The target was a DUF3168 domain-containing protein from Bacillales.

Target sequence: MIDYKDPVPPIIQLLNATFESRFNIYGNLFPSSVSLPAVLVRQAGGNGYYRIQLLVRAREDITAMAILIDVMNYLERTGQFMSGIRVKWVERESNPIPAIDEDSGLPEAWCYMRIEALESGEET

Starting minibinder sequence: MSDKEALREAEPYYPALLYYIKYNGPPGMTEEEGERVIIAAVKRIRAAGAKEVTARNLRDALLELIDELKRAQ

Co-folded model of the target and the binder:
Amino acid sequence: MIDYKDPVPPIIQLLNATFESRFNIYGNLFPSSVSLPAVLVRQAGGNGYYRIQLLVRAREDITAMAILIDVMNYLERTGQFMSGIRVKWVERESNPIPAIDEDSGLPEAWCYMRIEALESGEET
Amino acid sequence: MSDKEALREAEPYYPALLYYIKYNGPPGMTEEEGERVIIAAVKRIRAAGAKEVTARNLRDALLELIDELKRAQ
Repeated sequence: MIDYKDPVPPIIQLLNATFESRFNIYGNLFPSSVSLPAVLVRQAGGNGYYRIQLLVRAREDITAMAILIDVMNYLERTGQFMSGIRVKWVERESNPIPAIDEDSGLPEAWCYMRIEALESGEET
Repeated sequence: MSDKEALREAEPYYPALLYYIKYNGPPGMTEEEGERVIIAAVKRIRAAGAKEVTARNLRDALLELIDELKRAQ
């Protein structure tokens, strides 16, 4: 049995390697005065693997979707370079879904990602 | 294989590669040194007969090269 490690900080670090100049990326919750567009990485459960939600909020629905697709594809392509967790692979669990934030009325887009990790001492 | 060809094969992963080398490599490694490590990794993969460069074989090759660099100190 492997101790659970919080995947959110390593995911944010990997994403920032590419996206830090384009928008801010937050863990678990947006701040109340978030600058848009913004990306949220949130734990979404999983049993025996990591399930996370990627969520983008933006001023326009087209922008939210485009950014989500870029982030999703990048994480899926490069997830094995995550540090702190030995990743076997990353894949999307759903295609991106458009949404609206109830509180602000701002457009969003989200998807779920699955991250399979190696157990301690396991090699591929 | 040329250095330019090797970098072209690494391009889909490139920002993550520099991050990975910075995190796992010896302290004080420059971006130019990191680039040389990436080129060497791709060449090693192709010299071993791999049909394509993938995230997995690139990660494995990078770790090998990083270990070699640390031992040369």

All structures and effects on binding here were computed, so they are plausible predictions rather than measurements.

## Candidate 1

With A16→V/R56→Y, the binder was predicted to be looser than the starting design, which remained the running best. In the binder, A16 on helix 1 had rested against target T78 and F81, and R56 on helix 3 against target T124. The candidate could not be placed reliably on the target, and neither substitution could be blamed alone.

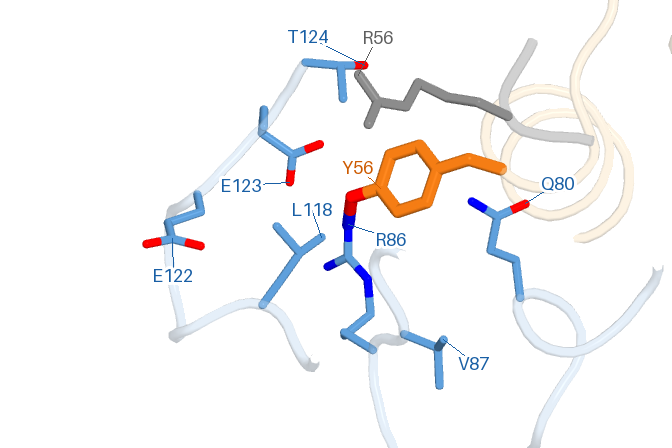
R56→Y near target Q80, R86 and T124, with the old side chain gray, the new one orange and target residues blue. Here and below, any dashes link polar atoms that lie close in one sampled model; a bond that most other predictions lack is treated as absent in the text.

## Candidate 2

A16→Y/A55→T yielded a far looser binder in the prediction, with no dependable pose. Both alanines had touched target F81, with binder A55 also meeting target Q80. Larger side chains may have crowded this close approach, though their effects were not separated.

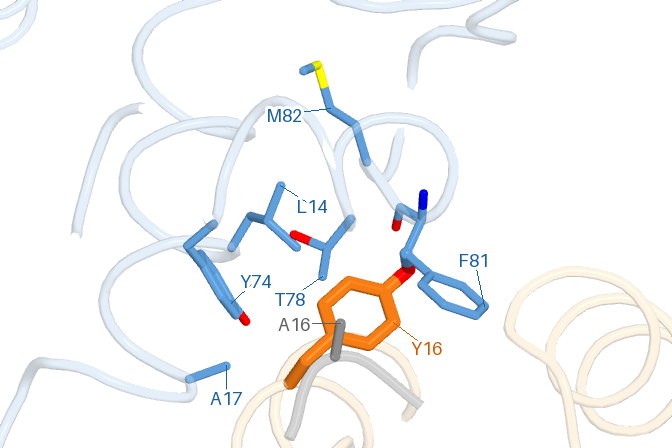
A16→Y among target L14, Y74, T78 and F81.

## Candidate 3

For A16→L/R59→K, predicted binding deteriorated sharply. Binder R59 had lain against target F81 and hydrogen-bonded to the backbone of target V87. Lysine offers fewer hydrogen-bond donors and leucine needs more room than alanine, but without a trustworthy pose either explanation was conjecture.

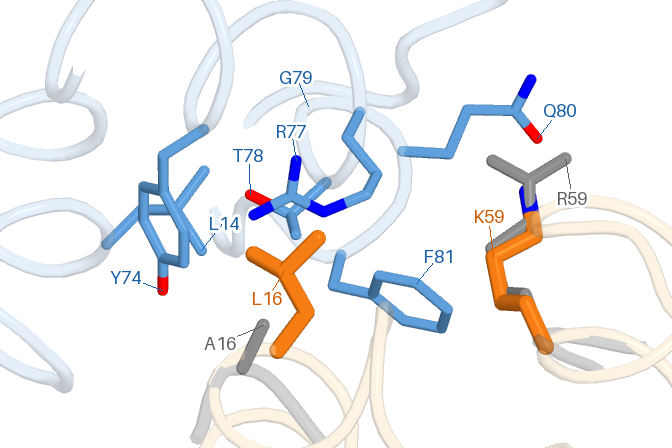
A16→L/R59→K laid onto the earlier design's pose, near target T78, Q80 and F81.

## Candidate 4

Y23→N seemed to help predicted binding and was carried forward. On binder helix 1, both the tyrosine and the asparagine touched target S83, a loop residue. A compact polar side chain may have suited that serine better than a bulky ring, although the contacts themselves did not explain the gain.

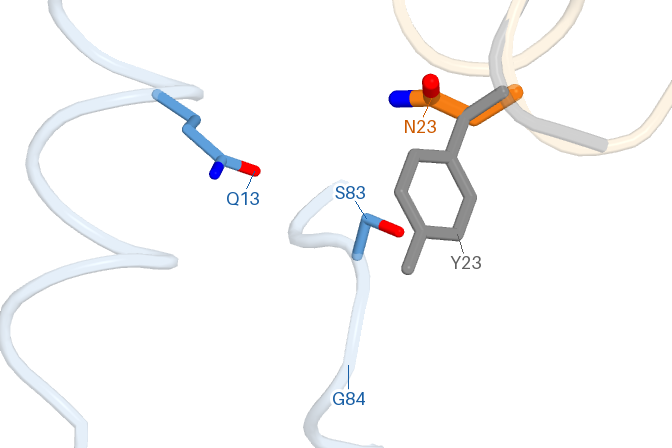
Y23→N beside target Q13, S83 and G84.

## Candidate 5

Introducing R59→L was expected to leave binding about the same, and it was not kept. In the running best, R59 hydrogen-bonded to the backbone of target Q80 and V87 and leaned on target Q80 and F81. Leucine retained only the F81 contact, suggesting that nonpolar packing could make up for those bonds.

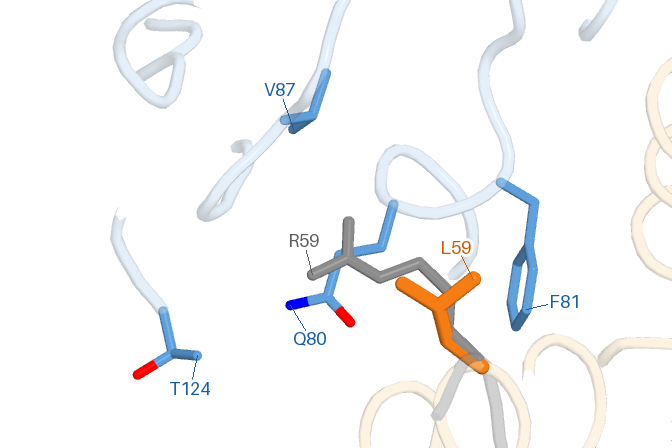
R59→L near target Q80, F81 and V87.

## Candidate 6

With N23→S/R56→Y, the binder was modelled as on par with the running best, which stayed in place. The shorter serine only grazed target S83, while tyrosine packed against and hydrogen-bonded to target Q80, which arginine had scarcely reached. A loss and a gain may have cancelled, or neither mattered much.

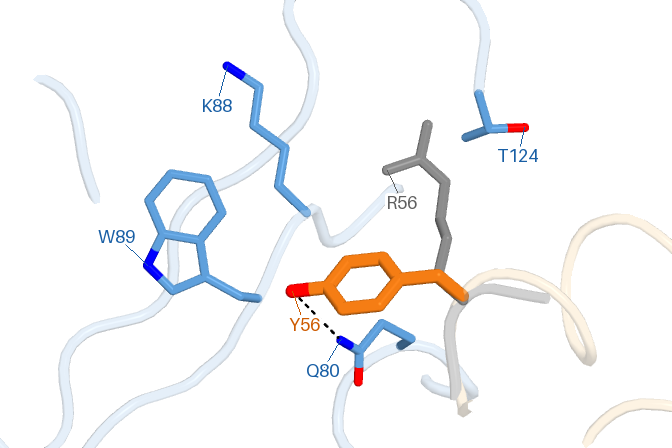
R56→Y near target Q80, K88, W89 and T124.

## Candidate 7

E11→M/R56→K yielded a binder computed to be roughly equivalent to the running best, and was not adopted. Binder position 11, on helix 1, had no lasting target contact with either side chain. Binder K56 gained a backbone hydrogen bond to target Q80, without evident benefit to the pair.

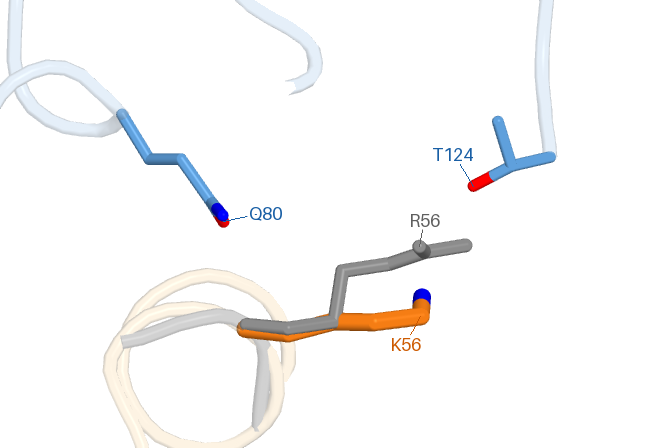
R56→K beside target Q80 and T124.

## Candidate 8

For L58→V, modelled binding deteriorated. Both side chains reached target F81 from binder helix 3. Valine is shorter and less favorable in a helix, so it may have covered the ring less fully or supported the helix less well.

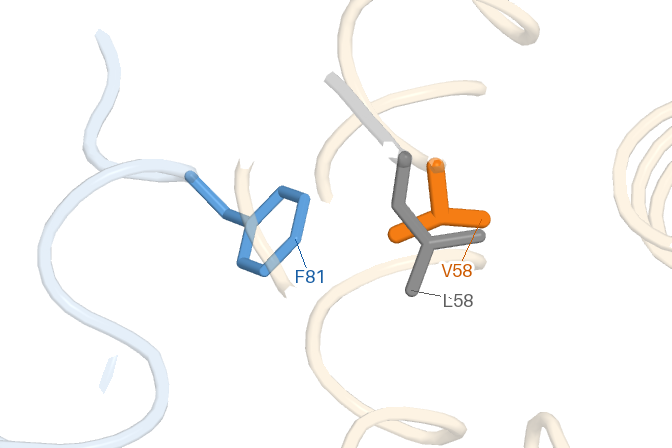
L58→V beside target F81.

## Candidate 9

Y13→Q/Y19→V seemed to hurt predicted binding badly and left the pose uncertain. Binder Y13 had lain against target R77 and F81. Binder Y19 had spanned target Q13, L14, A17 and S83, with a hydrogen bond to Q13. Removing both rings from helix 1 plausibly sacrificed too much packing surface, though the share of each was unknown.

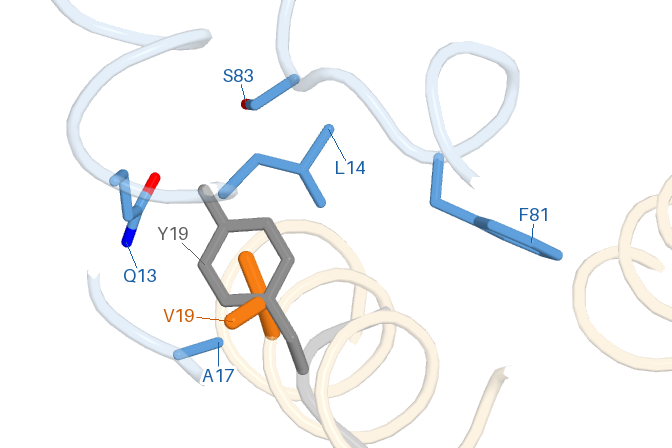
Y19→V near target Q13, L14, A17 and S83.

## Candidate 10

Introducing A16→M/R56→T was predicted to lower binding greatly, and no reliable complex emerged. Binder R56 had only brushed target Q80, whereas binder A16 had sat against target T78 and F81. Even flexible methionine may have been a poor fit there, but threonine, which is unfavorable in helices, could also have contributed.

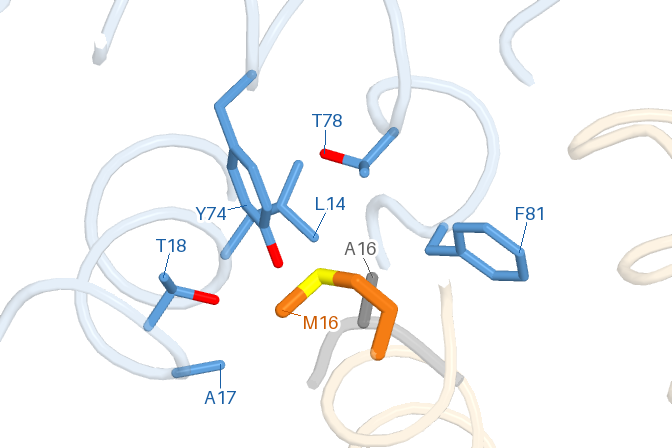
A16→M among target L14, Y74, T78 and F81.

## Candidate 11

With A16→F/Y20→W, the binder was expected to be far looser than the running best. Both original residues had contacted target F81 from neighboring turns of helix 1. Enlarging them together may have left that ring too little room, although the new pose was too uncertain to show it.

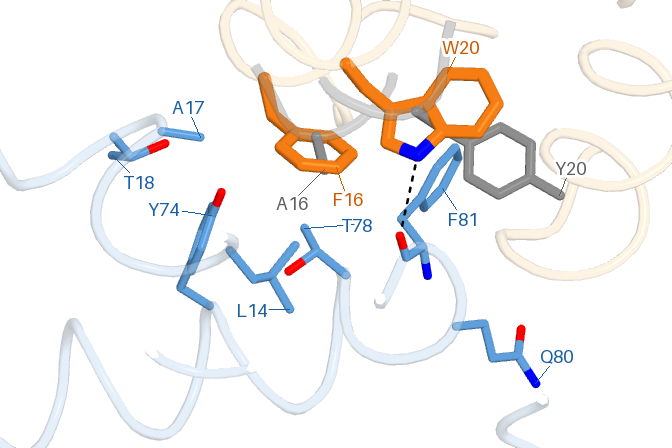
A16→F/Y20→W around target T78, Q80 and F81.

## Candidate 12

A16→G/R56→K yielded a much looser binder in the model, again without a settled pose. The lysine had been tolerated in candidate 7, so suspicion fell on glycine, which destabilizes helices and lacks the methyl group that had met target T78 and F81. Together with the larger replacements, this suggested a site closely matched to alanine.

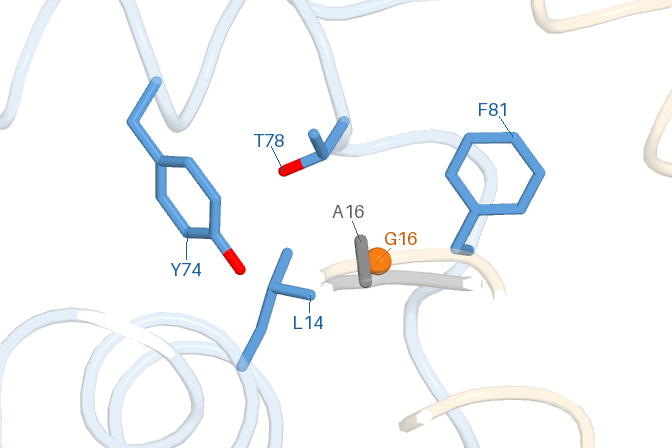
A16→G near target L14, Y74, T78 and F81.

## Candidate 13

For Y13→K, computed binding weakened. The tyrosine had offered a broad, neutral face to target R77 and F81. Lysine removed that face and may have been repelled by the arginine, but its own contacts could not be established.

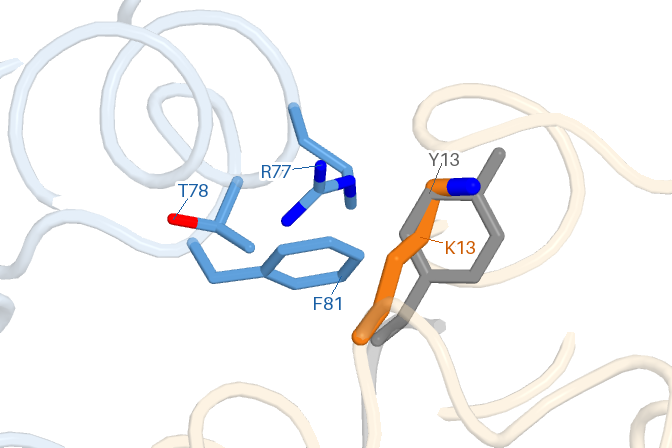
Y13→K near target R77, T78 and F81.

## Candidate 14

Y20→W appeared to hurt binding in the prediction. Tryptophan still met target F81, and target Q80 even gained packing from binder A55 and a backbone hydrogen bond from binder R56, so the contacts did not account for the decline. The larger loss in candidate 11 implied that A16→F had done additional harm there.

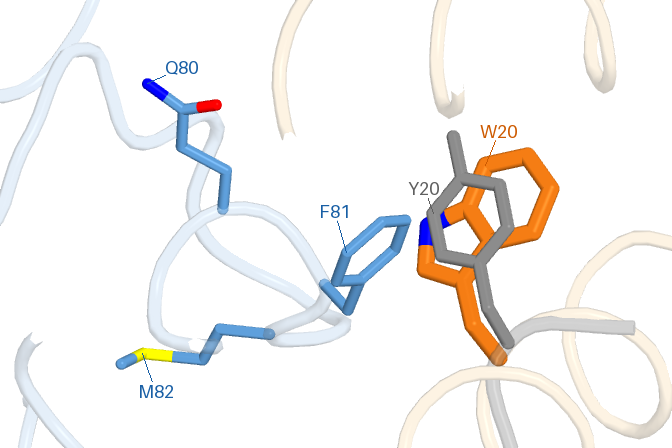
Y20→W beside target Q80, F81 and M82.

## Candidate 15

Introducing R56→K/L63→E was predicted to raise binding greatly, and both substitutions entered the running best. Lysine, like arginine before it, hardly touched target Q80. Binder L63 on helix 3 had made no consistent target contact, whereas glutamate formed a salt bridge with target R86. Since the lysine had brought no evident gain in candidate 7, this charge pair was the likelier cause, though L63→E was never tried alone.

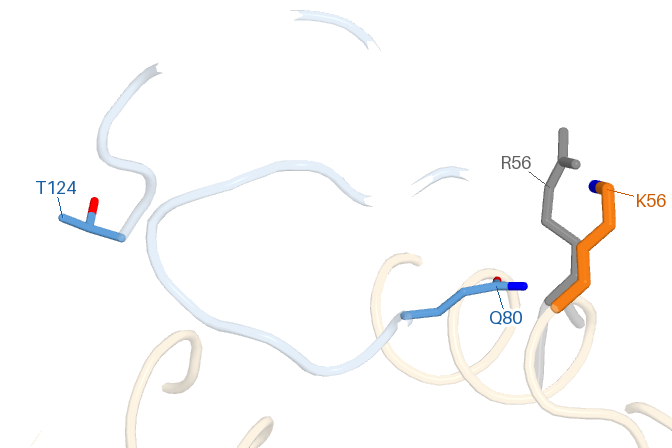
R56→K near target Q80 and T124.

## Candidate 16

With R8→E/Y19→L, the binder was modelled as tighter than the running best, and both substitutions were carried forward. Binder position 8 on helix 1 had no stable target contact before or after. Leucine kept the packing against target Q13, L14 and A17 but gave up the hydrogen bond to Q13 and the contact with target S83. Binder A16 also lost a backbone hydrogen bond to target Y74.

Leucine may have suited this largely nonpolar patch, or the charge reversal may have helped indirectly. The contacts did not settle which.

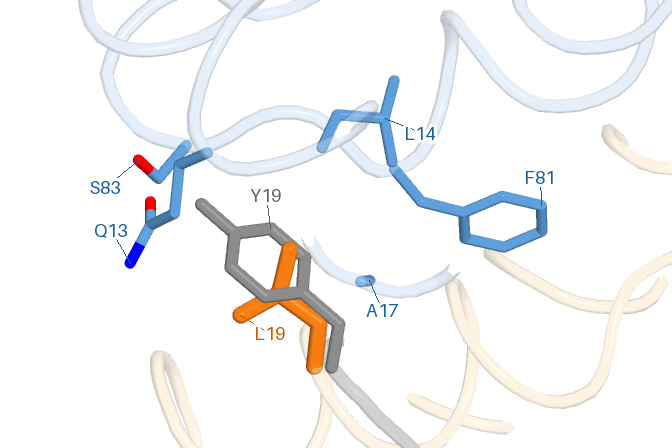
Y19→L beside target Q13, L14 and A17.

## Candidate 17

K56→R/L58→Y yielded a binder predicted to be looser. In the new running best, K56 made a backbone hydrogen bond to target Q80, touched target T124, and hydrogen-bonded to that threonine's side chain and backbone. Arginine traded these for a salt bridge with target E123. Binder Y58 stayed on target F81, which binder Y13 now touched too. Either the lost bonds or the added bulk beside F81 could have outweighed the new contacts.

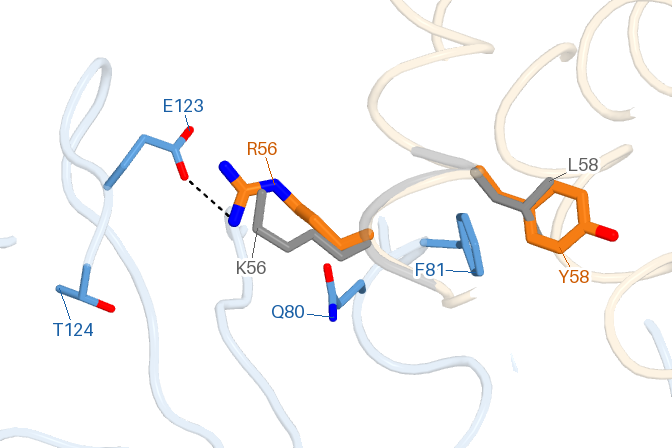
K56→R/L58→Y near target Q80, F81, E123 and T124.

## Candidate 18

For Y13→D, predicted binding fell steeply. Aspartate kept contact with target R77, formed a salt bridge with it and reached target T78, but binder P12 lost its backbone hydrogen bond to R77. With lysine also unfavorable here, the tyrosine's broad ring appeared more useful than a charge of either sign.

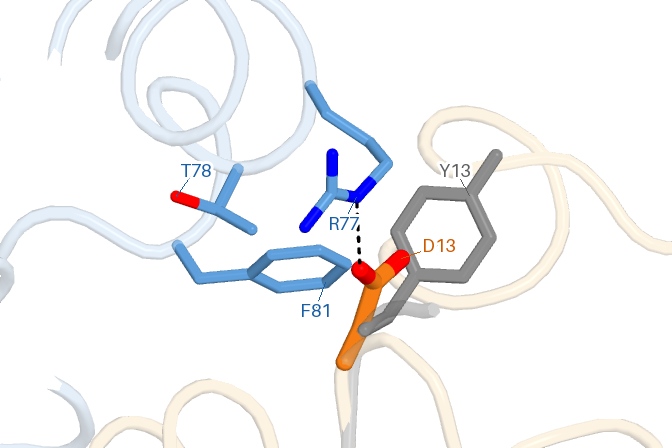
Y13→D beside target R77, T78 and F81.

## Candidate 19

Y20→M/E63→D seemed to hurt modelled binding. Methionine still touched target F81, aspartate still paired with target R86, and binder Y13 gained contact with F81. Since both partners were retained, the cost may have lain in geometry, through the loss of ring-to-ring packing or the acid's shorter reach.

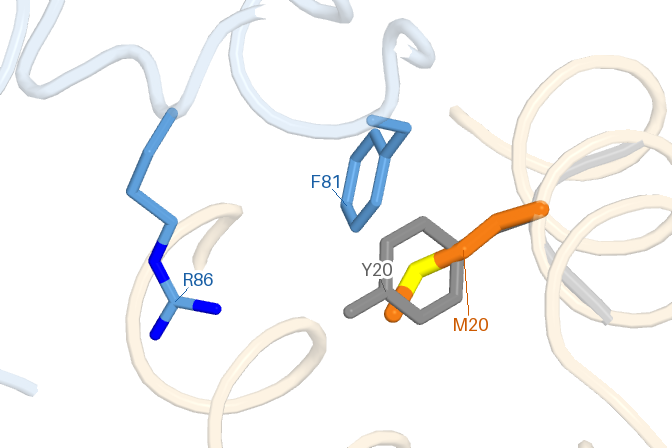
Y20→M shown with target F81 and R86.

## The overall best

Candidate 16 ranked highest and was predicted to bind far better than the start, with a confidently modelled interface. It carried R8→E/Y19→L/Y23→N/R56→K/L63→E.

Final sequence: MSDKEALEEAEPYYPALLLYIKNNGPPGMTEEEGERVIIAAVKRIRAAGAKEVTAKNLRDALEELIDELKRAQ

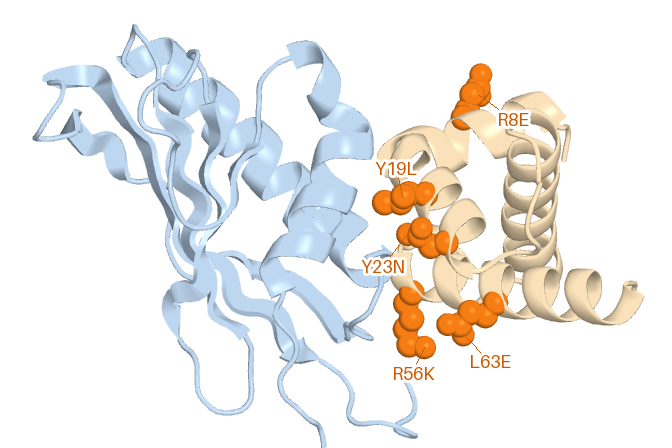
The final complex, with the target pale blue, the binder pale orange and side chains that differ from the start as orange spheres.

## What the predictions favored

The predictions favored a binder that surrounded target F81, using A16, L17 and Y20 from helix 1 and A55, L58 and R59 from helix 3. Fit seemed to matter more than added bulk. Every candidate that replaced binder A16 did worse, although each carried a second substitution. Tyrosine was preferred at binder position 20 and leucine at 58, while 59 accepted arginine or leucine.

Around this core, the favored binder met target R77 with the ring of Y13 and the backbone of P12. It placed a small polar residue at 23 beside target S83 and, on the evidence of paired substitutions, leucine at 19 against target Q13, L14 and A17 and glutamate at 63 opposite target R86. Binder position 56 appeared more tolerant, with lysine reaching target Q80 and T124.

The predictions argued against resizing binder A16, placing a charge at 13, enlarging the ring at 20 or shortening the leucine at 58. An extra hydrogen bond or salt bridge did not reliably compensate for changing that packing.